# Fitting a helical minibinder to a DUF2267 protein

How do you cover greasy side chains when their neighbors are polar or charged? That is the problem posed by our target, a DUF2267 domain-containing protein from a Pseudobdellovibrionaceae bacterium. Its site mixes isoleucines and leucines, which favor burial, with hydroxyls, lysines and arginines, which give up water reluctantly.

Here is the target: MNRRQRNELHVVQIELWKKKNANFSSDQMIHLFVNAIQAVHKRSLSTLSNVTVSAVIDRTLHECKEKFPLLSKISIEPEGLHFNHFLDQMPRVEQQEAQDSLEYLLIELFEIFGKITAEILTKYLYQELMTVTYEGAKIKSELPAVPSSKSVKNREKK

And here is our starting binder, two helices in 75 residues: MEAEELEKELEEEYKEDEKKLRKAIDYLKEAAAKSDDPDEPEWLKIMVKAGVGFMKRLKKLFKEEIKEILEEAEE

The predicted pose of the binder on its target:
Amino acid sequence: MNRRQRNELHVVQIELWKKKNANFSSDQMIHLFVNAIQAVHKRSLSTLSNVTVSAVIDRTLHECKEKFPLLSKISIEPEGLHFNHFLDQMPRVEQQEAQDSLEYLLIELFEIFGKITAEILTKYLYQELMTVTYEGAKIKSELPAVPSSKSVKNREKK
Amino acid sequence: MEAEELEKELEEEYKEDEKKLRKAIDYLKEAAAKSDDPDEPEWLKIMVKAGVGFMKRLKKLFKEEIKEILEEAEE
């Protein structure tokens, strides 16, 4: 049993990110969360081995499915994270439940990587997450410019 | 900011990060020793290995950054 003392920092970080994307439909938000979890996976590979990252994600999915059984439809394979079976369930489940499950998973990934890396990696994961938000705006190309987008740092910082 | 001052600042930041990482790794090792869950000790060992690997990667990145600063100062 993994002790579940949540770090409120990560909950707040994900809520702020979600709030920046409040204009998206529930379906768009589900895909944005999928993109975010994929980005976290990819970014963690820059500092951790594939075996390690896969083990962390696999265990996190195992723990999270106790609260959100829908997450059992997500798998981690040598070639990456697979959401196709999860997305196939969308016509049969409440979209809000699907969104909540992905949000829960994202927060738990930040919690686990935070514990492993003394919150050092999670600073970079959050920066990566904010880039995904900016790229999500490109998906909706008609959105007005976000004033803070000029100050968003991507992966090019020192 | 001069290269010497930047180097000192980066070294202090790295030393603080390394201290935090060692503390986190020690906590995970202690948790593994105390765990009642049959699967949890195996998982905590994986987390320890991940933490150690991350610390080694961070040290390498720090050394590369210092090297880059020193090379710029020579130019």

Every structure and outcome here is a computed prediction, not a laboratory measurement. Each trial makes substitutions in the best design so far, which I call the template.

## Around the hydrophobic patch

Trial 1, A24F/E40K/E65G, is predicted to give a far poorer binder than the template. Binder A24 starts against target A118, binder E40 grazes target M1 and N2, and binder E65 has no steady partner. The variant cannot be placed reliably. Phenylalanine may crowd the alanine's spot, but we cannot separate the substitutions.

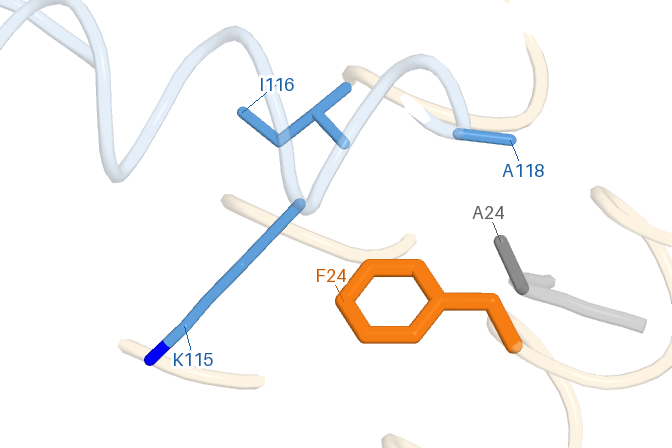
A24F is shown beside target K115, I116 and A118, with the old side chain gray, the new one orange and target residues blue. Each close-up shows one of several predicted models, with close polar atoms joined by dashes; the text counts only contacts that most of the models share.

In trial 2, the E40Y/M47F variant looks like a much worse binder in the prediction. Binder M47 originally rests on target I116, and afterward no dependable arrangement emerges. Perhaps a rigid ring cannot fit where flexible methionine does, though E40Y may also matter.

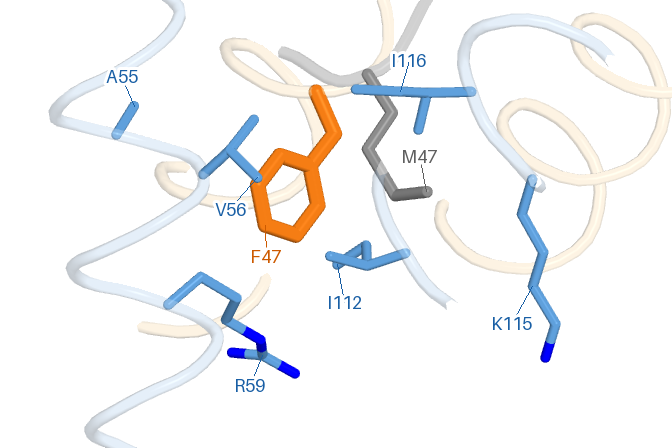
M47F is shown with target residues including I112, K115 and I116.

In trial 3, the computed effect of E65N on binding is about neutral, so we keep the template. The binder shifts, but neither side chain makes lasting contact, which may explain the indifference.

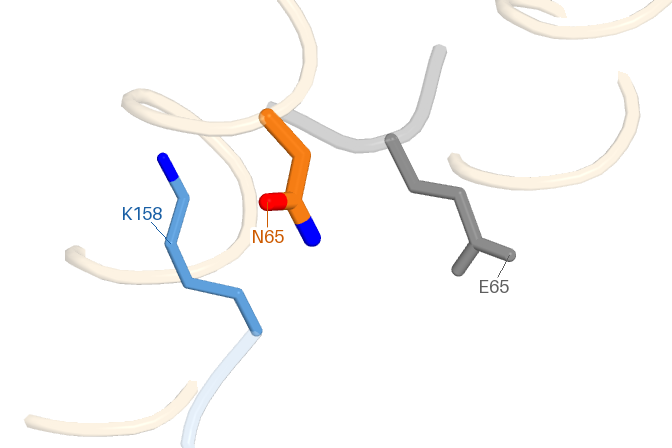
E65N is shown with target K158.

If you make L21I/A24K, trial 4, predicted binding goes down sharply. Binder L21 lies against target T117, A118 and I120, whereas isoleucine keeps only I120. The new lysine trades target A118 for the like-charged K115. The binder moves, and its R57 gains a hydrogen bond to the target's S46 backbone, apparently too little to offset the disturbed packing.

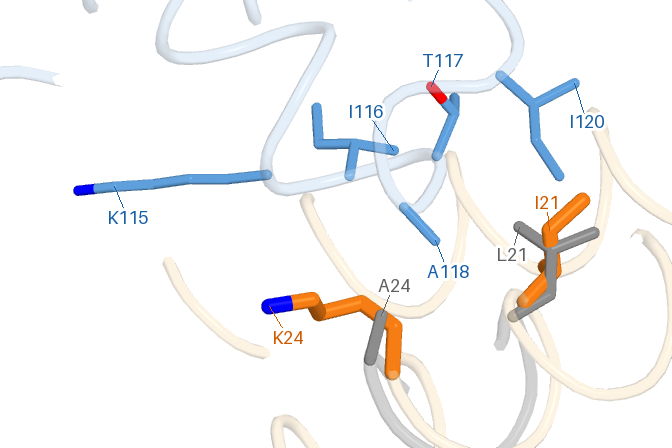
L21I/A24K is shown with target K115, T117, A118 and I120.

Trial 5, K20I/D37P/E40M, is expected to make a far poorer binder. The original contacts are faint: binder K20 brushes target A118, while binder D37 and E40 skim the target's N-terminus. The variant has no trustworthy placement, so contacts offer no explanation, although proline could restrict the binder's loop.

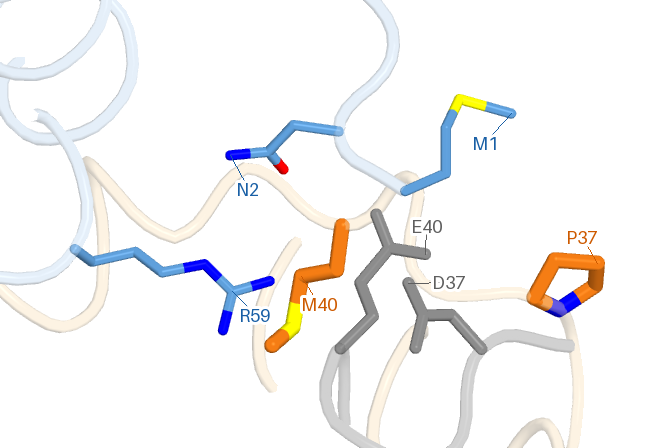
D37P/E40M is laid onto the template's pose, with target M1, N2 and R59.

## The central aromatics and the target's tail

In trial 6, F54Y/R57Y looks like a better binder in the prediction, and it becomes the template. Binder Y54 keeps phenylalanine's neighbors, target T47, L48, T117, I120 and L121. Binder Y57 still meets target T47 and adds a hydrogen bond to the backbone of target K157.

As the binder repositions, target K158 forms salt bridges with binder E13 and D17 and settles against binder L58. Engaging this basic tail plausibly helps, but neither tyrosine can claim the credit alone.

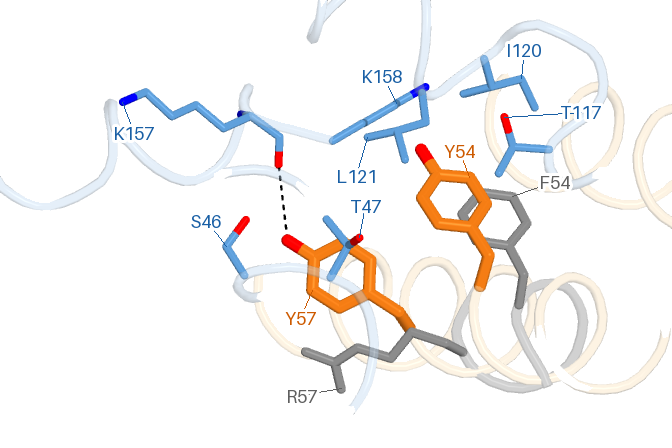
F54Y/R57Y is shown with target residues including T47, I120, K157 and K158.

In trial 7, the predicted effect of W43Q on binding is strongly negative. Tryptophan spans target V56, R59 and I112, while glutamine reaches only R59. Binder D17, Y57 and L58 also lose their links to the tail. New contacts from binder E40 to target N2 and binder I46 to target A55 do not compensate, suggesting that the broad ring is an anchor.

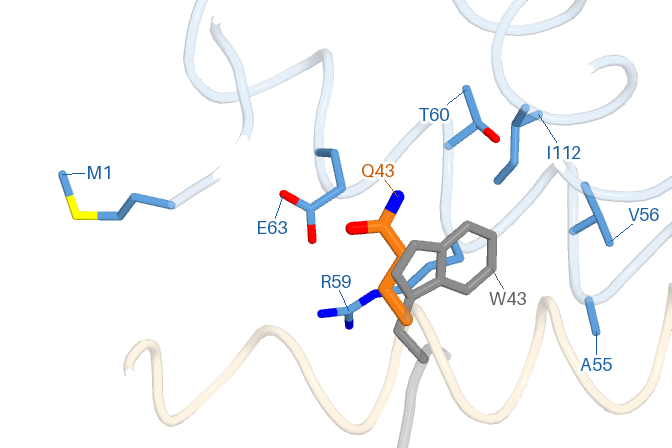
W43Q is shown with target residues including V56, R59 and I112.

Make E13L/L58F/E65V, trial 8, and modelled binding falls steeply. Binder position 13 loses its salt bridge to target K158, position 58 lets go of target I120 and K158, and position 65 remains unengaged. Binder D17 and Y57 lose their bonds to the tail too. That wider release may be the cause, though no single substitution is isolated.

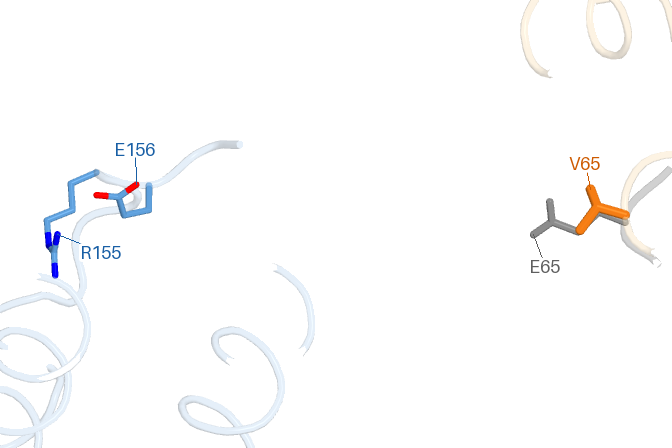
E65V is shown with target R155 and E156.

Relative to the template, trial 9, E13L/D39G/L61W, gives a poorer predicted binder. Binder position 13 again loses target K158, position 39 still only grazes target R59, and position 61 exchanges target K157 for R155 and K158. Glycine might loosen the helix, or tryptophan might suit the tail less well. The contacts cannot settle it.

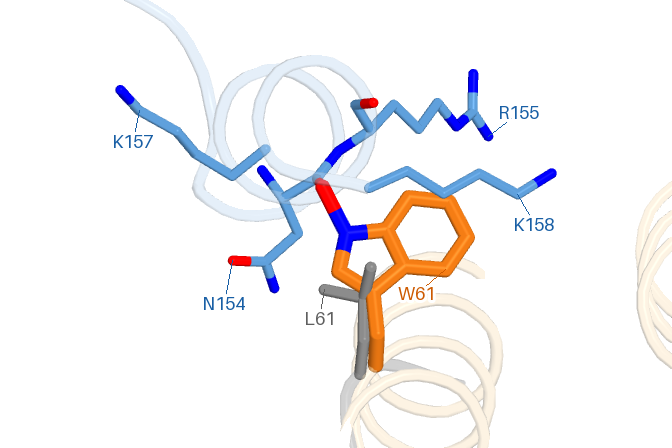
L61W is shown with target N154, R155, K157 and K158.

## The rim of the site

In trial 10, A3L/L28I looks like neither a better nor a worse binder by computation, and the template stays. Binder position 3 has no steady partner either way, and both side chains at 28 merely skim target K115 and I116, so presumably little is at stake.

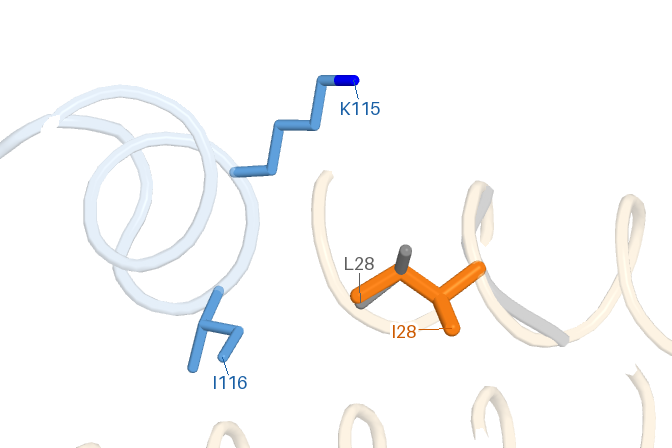
L28I is shown with target K115 and I116.

In trial 11, the predicted effect of G53E on binding is positive, and we carry it forward. Glycine hardly reaches target L48. Glutamate lies against target L48 and T52, and hydrogen-bonds to the target's S49 backbone and its S49 and T52 side chains. The likely reason for the gain is that these groups offer a carboxylate the donors it needs.

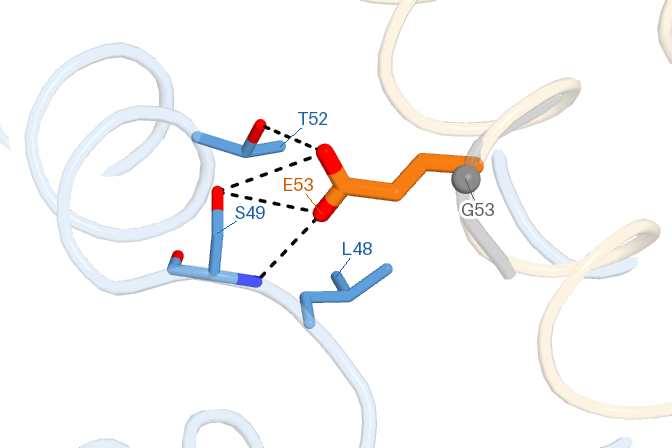
G53E is shown with target L48, S49 and T52.

If you make K20Y, trial 12, expected binding goes far down. Binder K20 sits near the like-charged target K123, so you might have expected relief. Yet tyrosine only brushes target A118, while binder E53, L58 and E65 lose their packing against target L48, K158 and N154, respectively. The local contacts do not explain these distant losses.

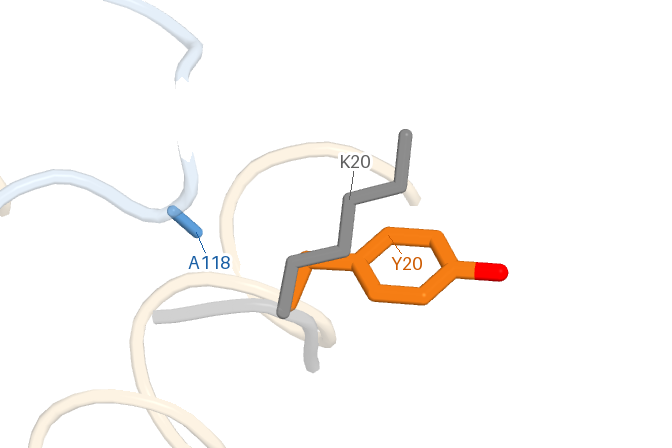
K20Y is shown with target A118.

Trial 13, K20R/L21K, is predicted to make a much poorer binder, with no reliable docked structure. Arginine preserves the charge at binder position 20, but lysine replaces a leucine nestled against target T117 and I120. I suspect the cost of burying that new charge, although the pair leaves this unproven.

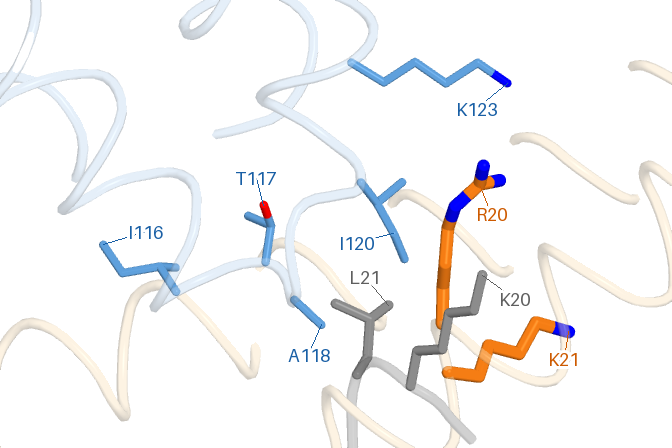
K20R/L21K is shown with target residues including T117, I120 and K123.

In trial 14, K29E/D39Y/P41S looks like a better binder in the prediction and becomes the template. Where binder D39 scarcely meets target R59, tyrosine lies against both R59 and H62, whose flat groups suit an aromatic ring. Binder E68 also picks up target K150. Binder positions 29 and 41 make no steady contact before or after, but could influence the fold, so the credit belongs to the set.

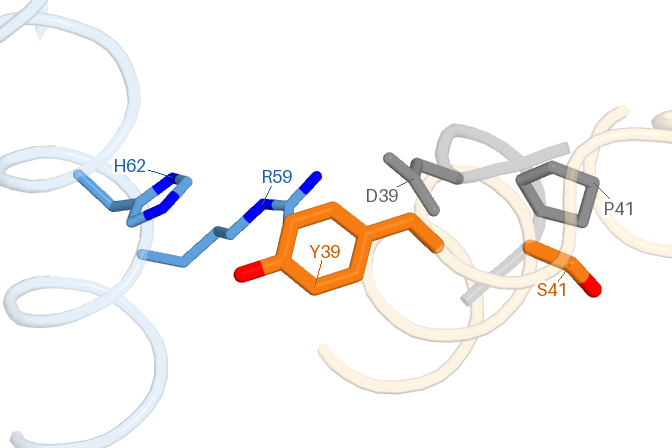
D39Y/P41S is shown with target R59 and H62.

## Along the basic C-terminus

In trial 15, the computed effect of L6V/E13V on binding is roughly neutral, and the template is retained. Binder position 6 loses a faint touch on target S151. Binder position 13 gives up salt bridges to target R155 and K158, leaving valine just grazing K158. Those bridges seem dispensable here, perhaps because water competes well for exposed charges.

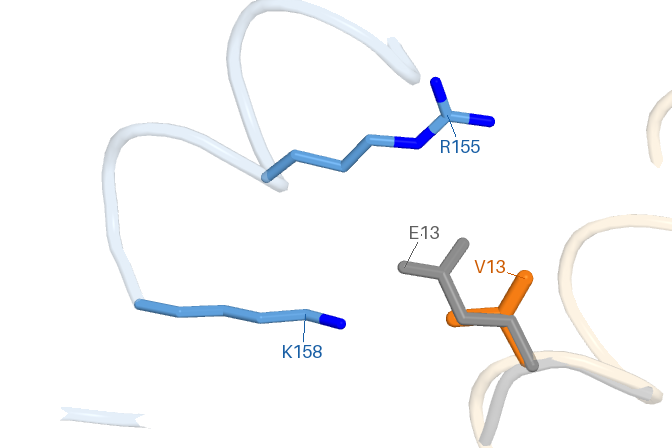
E13V is shown with target R155 and K158.

Make K49P/L58I/E68P, trial 16, and predicted binding goes down. Binder position 49 loses its light contact with target T52, 58 leaves target I120 and K158, and 68 leaves target K150. The binder shifts, its W43 gaining target T60 and E63 and its I46 gaining target V56, while its E13 and D17 lose their salt bridges. Prolines may distort the second helix, though the isoleucine could contribute too.

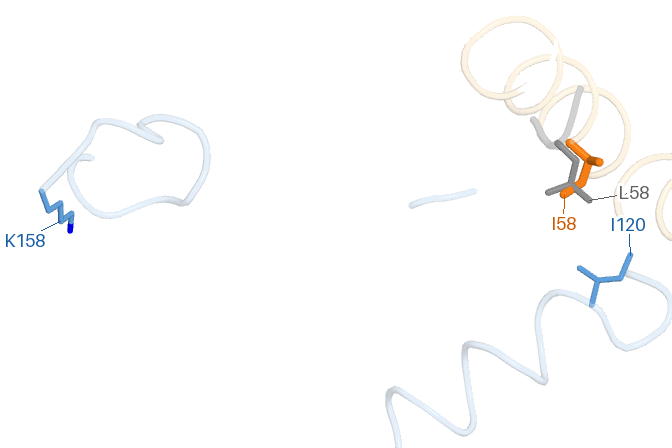
L58I is shown with target I120 and K158.

## The whole interface

The best design is the one from trial 14, carrying K29E/D39Y/P41S/G53E/F54Y/R57Y. It is predicted to bind far better than the start, through a confidently modelled interface.

Here is its sequence: MEAEELEKELEEEYKEDEKKLRKAIDYLEEAAAKSDDPYESEWLKIMVKAGVEYMKYLKKLFKEEIKEILEEAEE

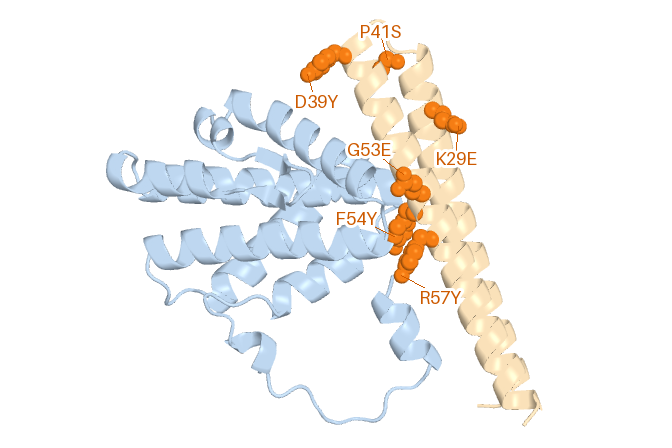
The final complex shows the target in pale blue and the binder in pale orange, with side chains that differ from the start as orange spheres.

So what does this target want? The predictions favor a nonpolar center, with a broad ring at binder position 43 against target V56, R59 and I112. Binder L21, M47, Y54 and L58 and the small A24 complete that surface, although the evidence for them comes from contacts and combined substitutions.

Around that center, they favor glutamate at binder position 53, facing target S49 and T52. Binder tyrosines at 39, against target R59 and H62, and at 57, reaching the tail's backbone, each belong to a favorable set. Binder E13 and D17 complement the basic tail, though E13 appears replaceable.

The predictions argue against replacing binder W43 with glutamine or binder K20 with tyrosine. More tentatively, they suggest keeping bulk away from binder position 24, charge away from 21, and new prolines out of the second helix.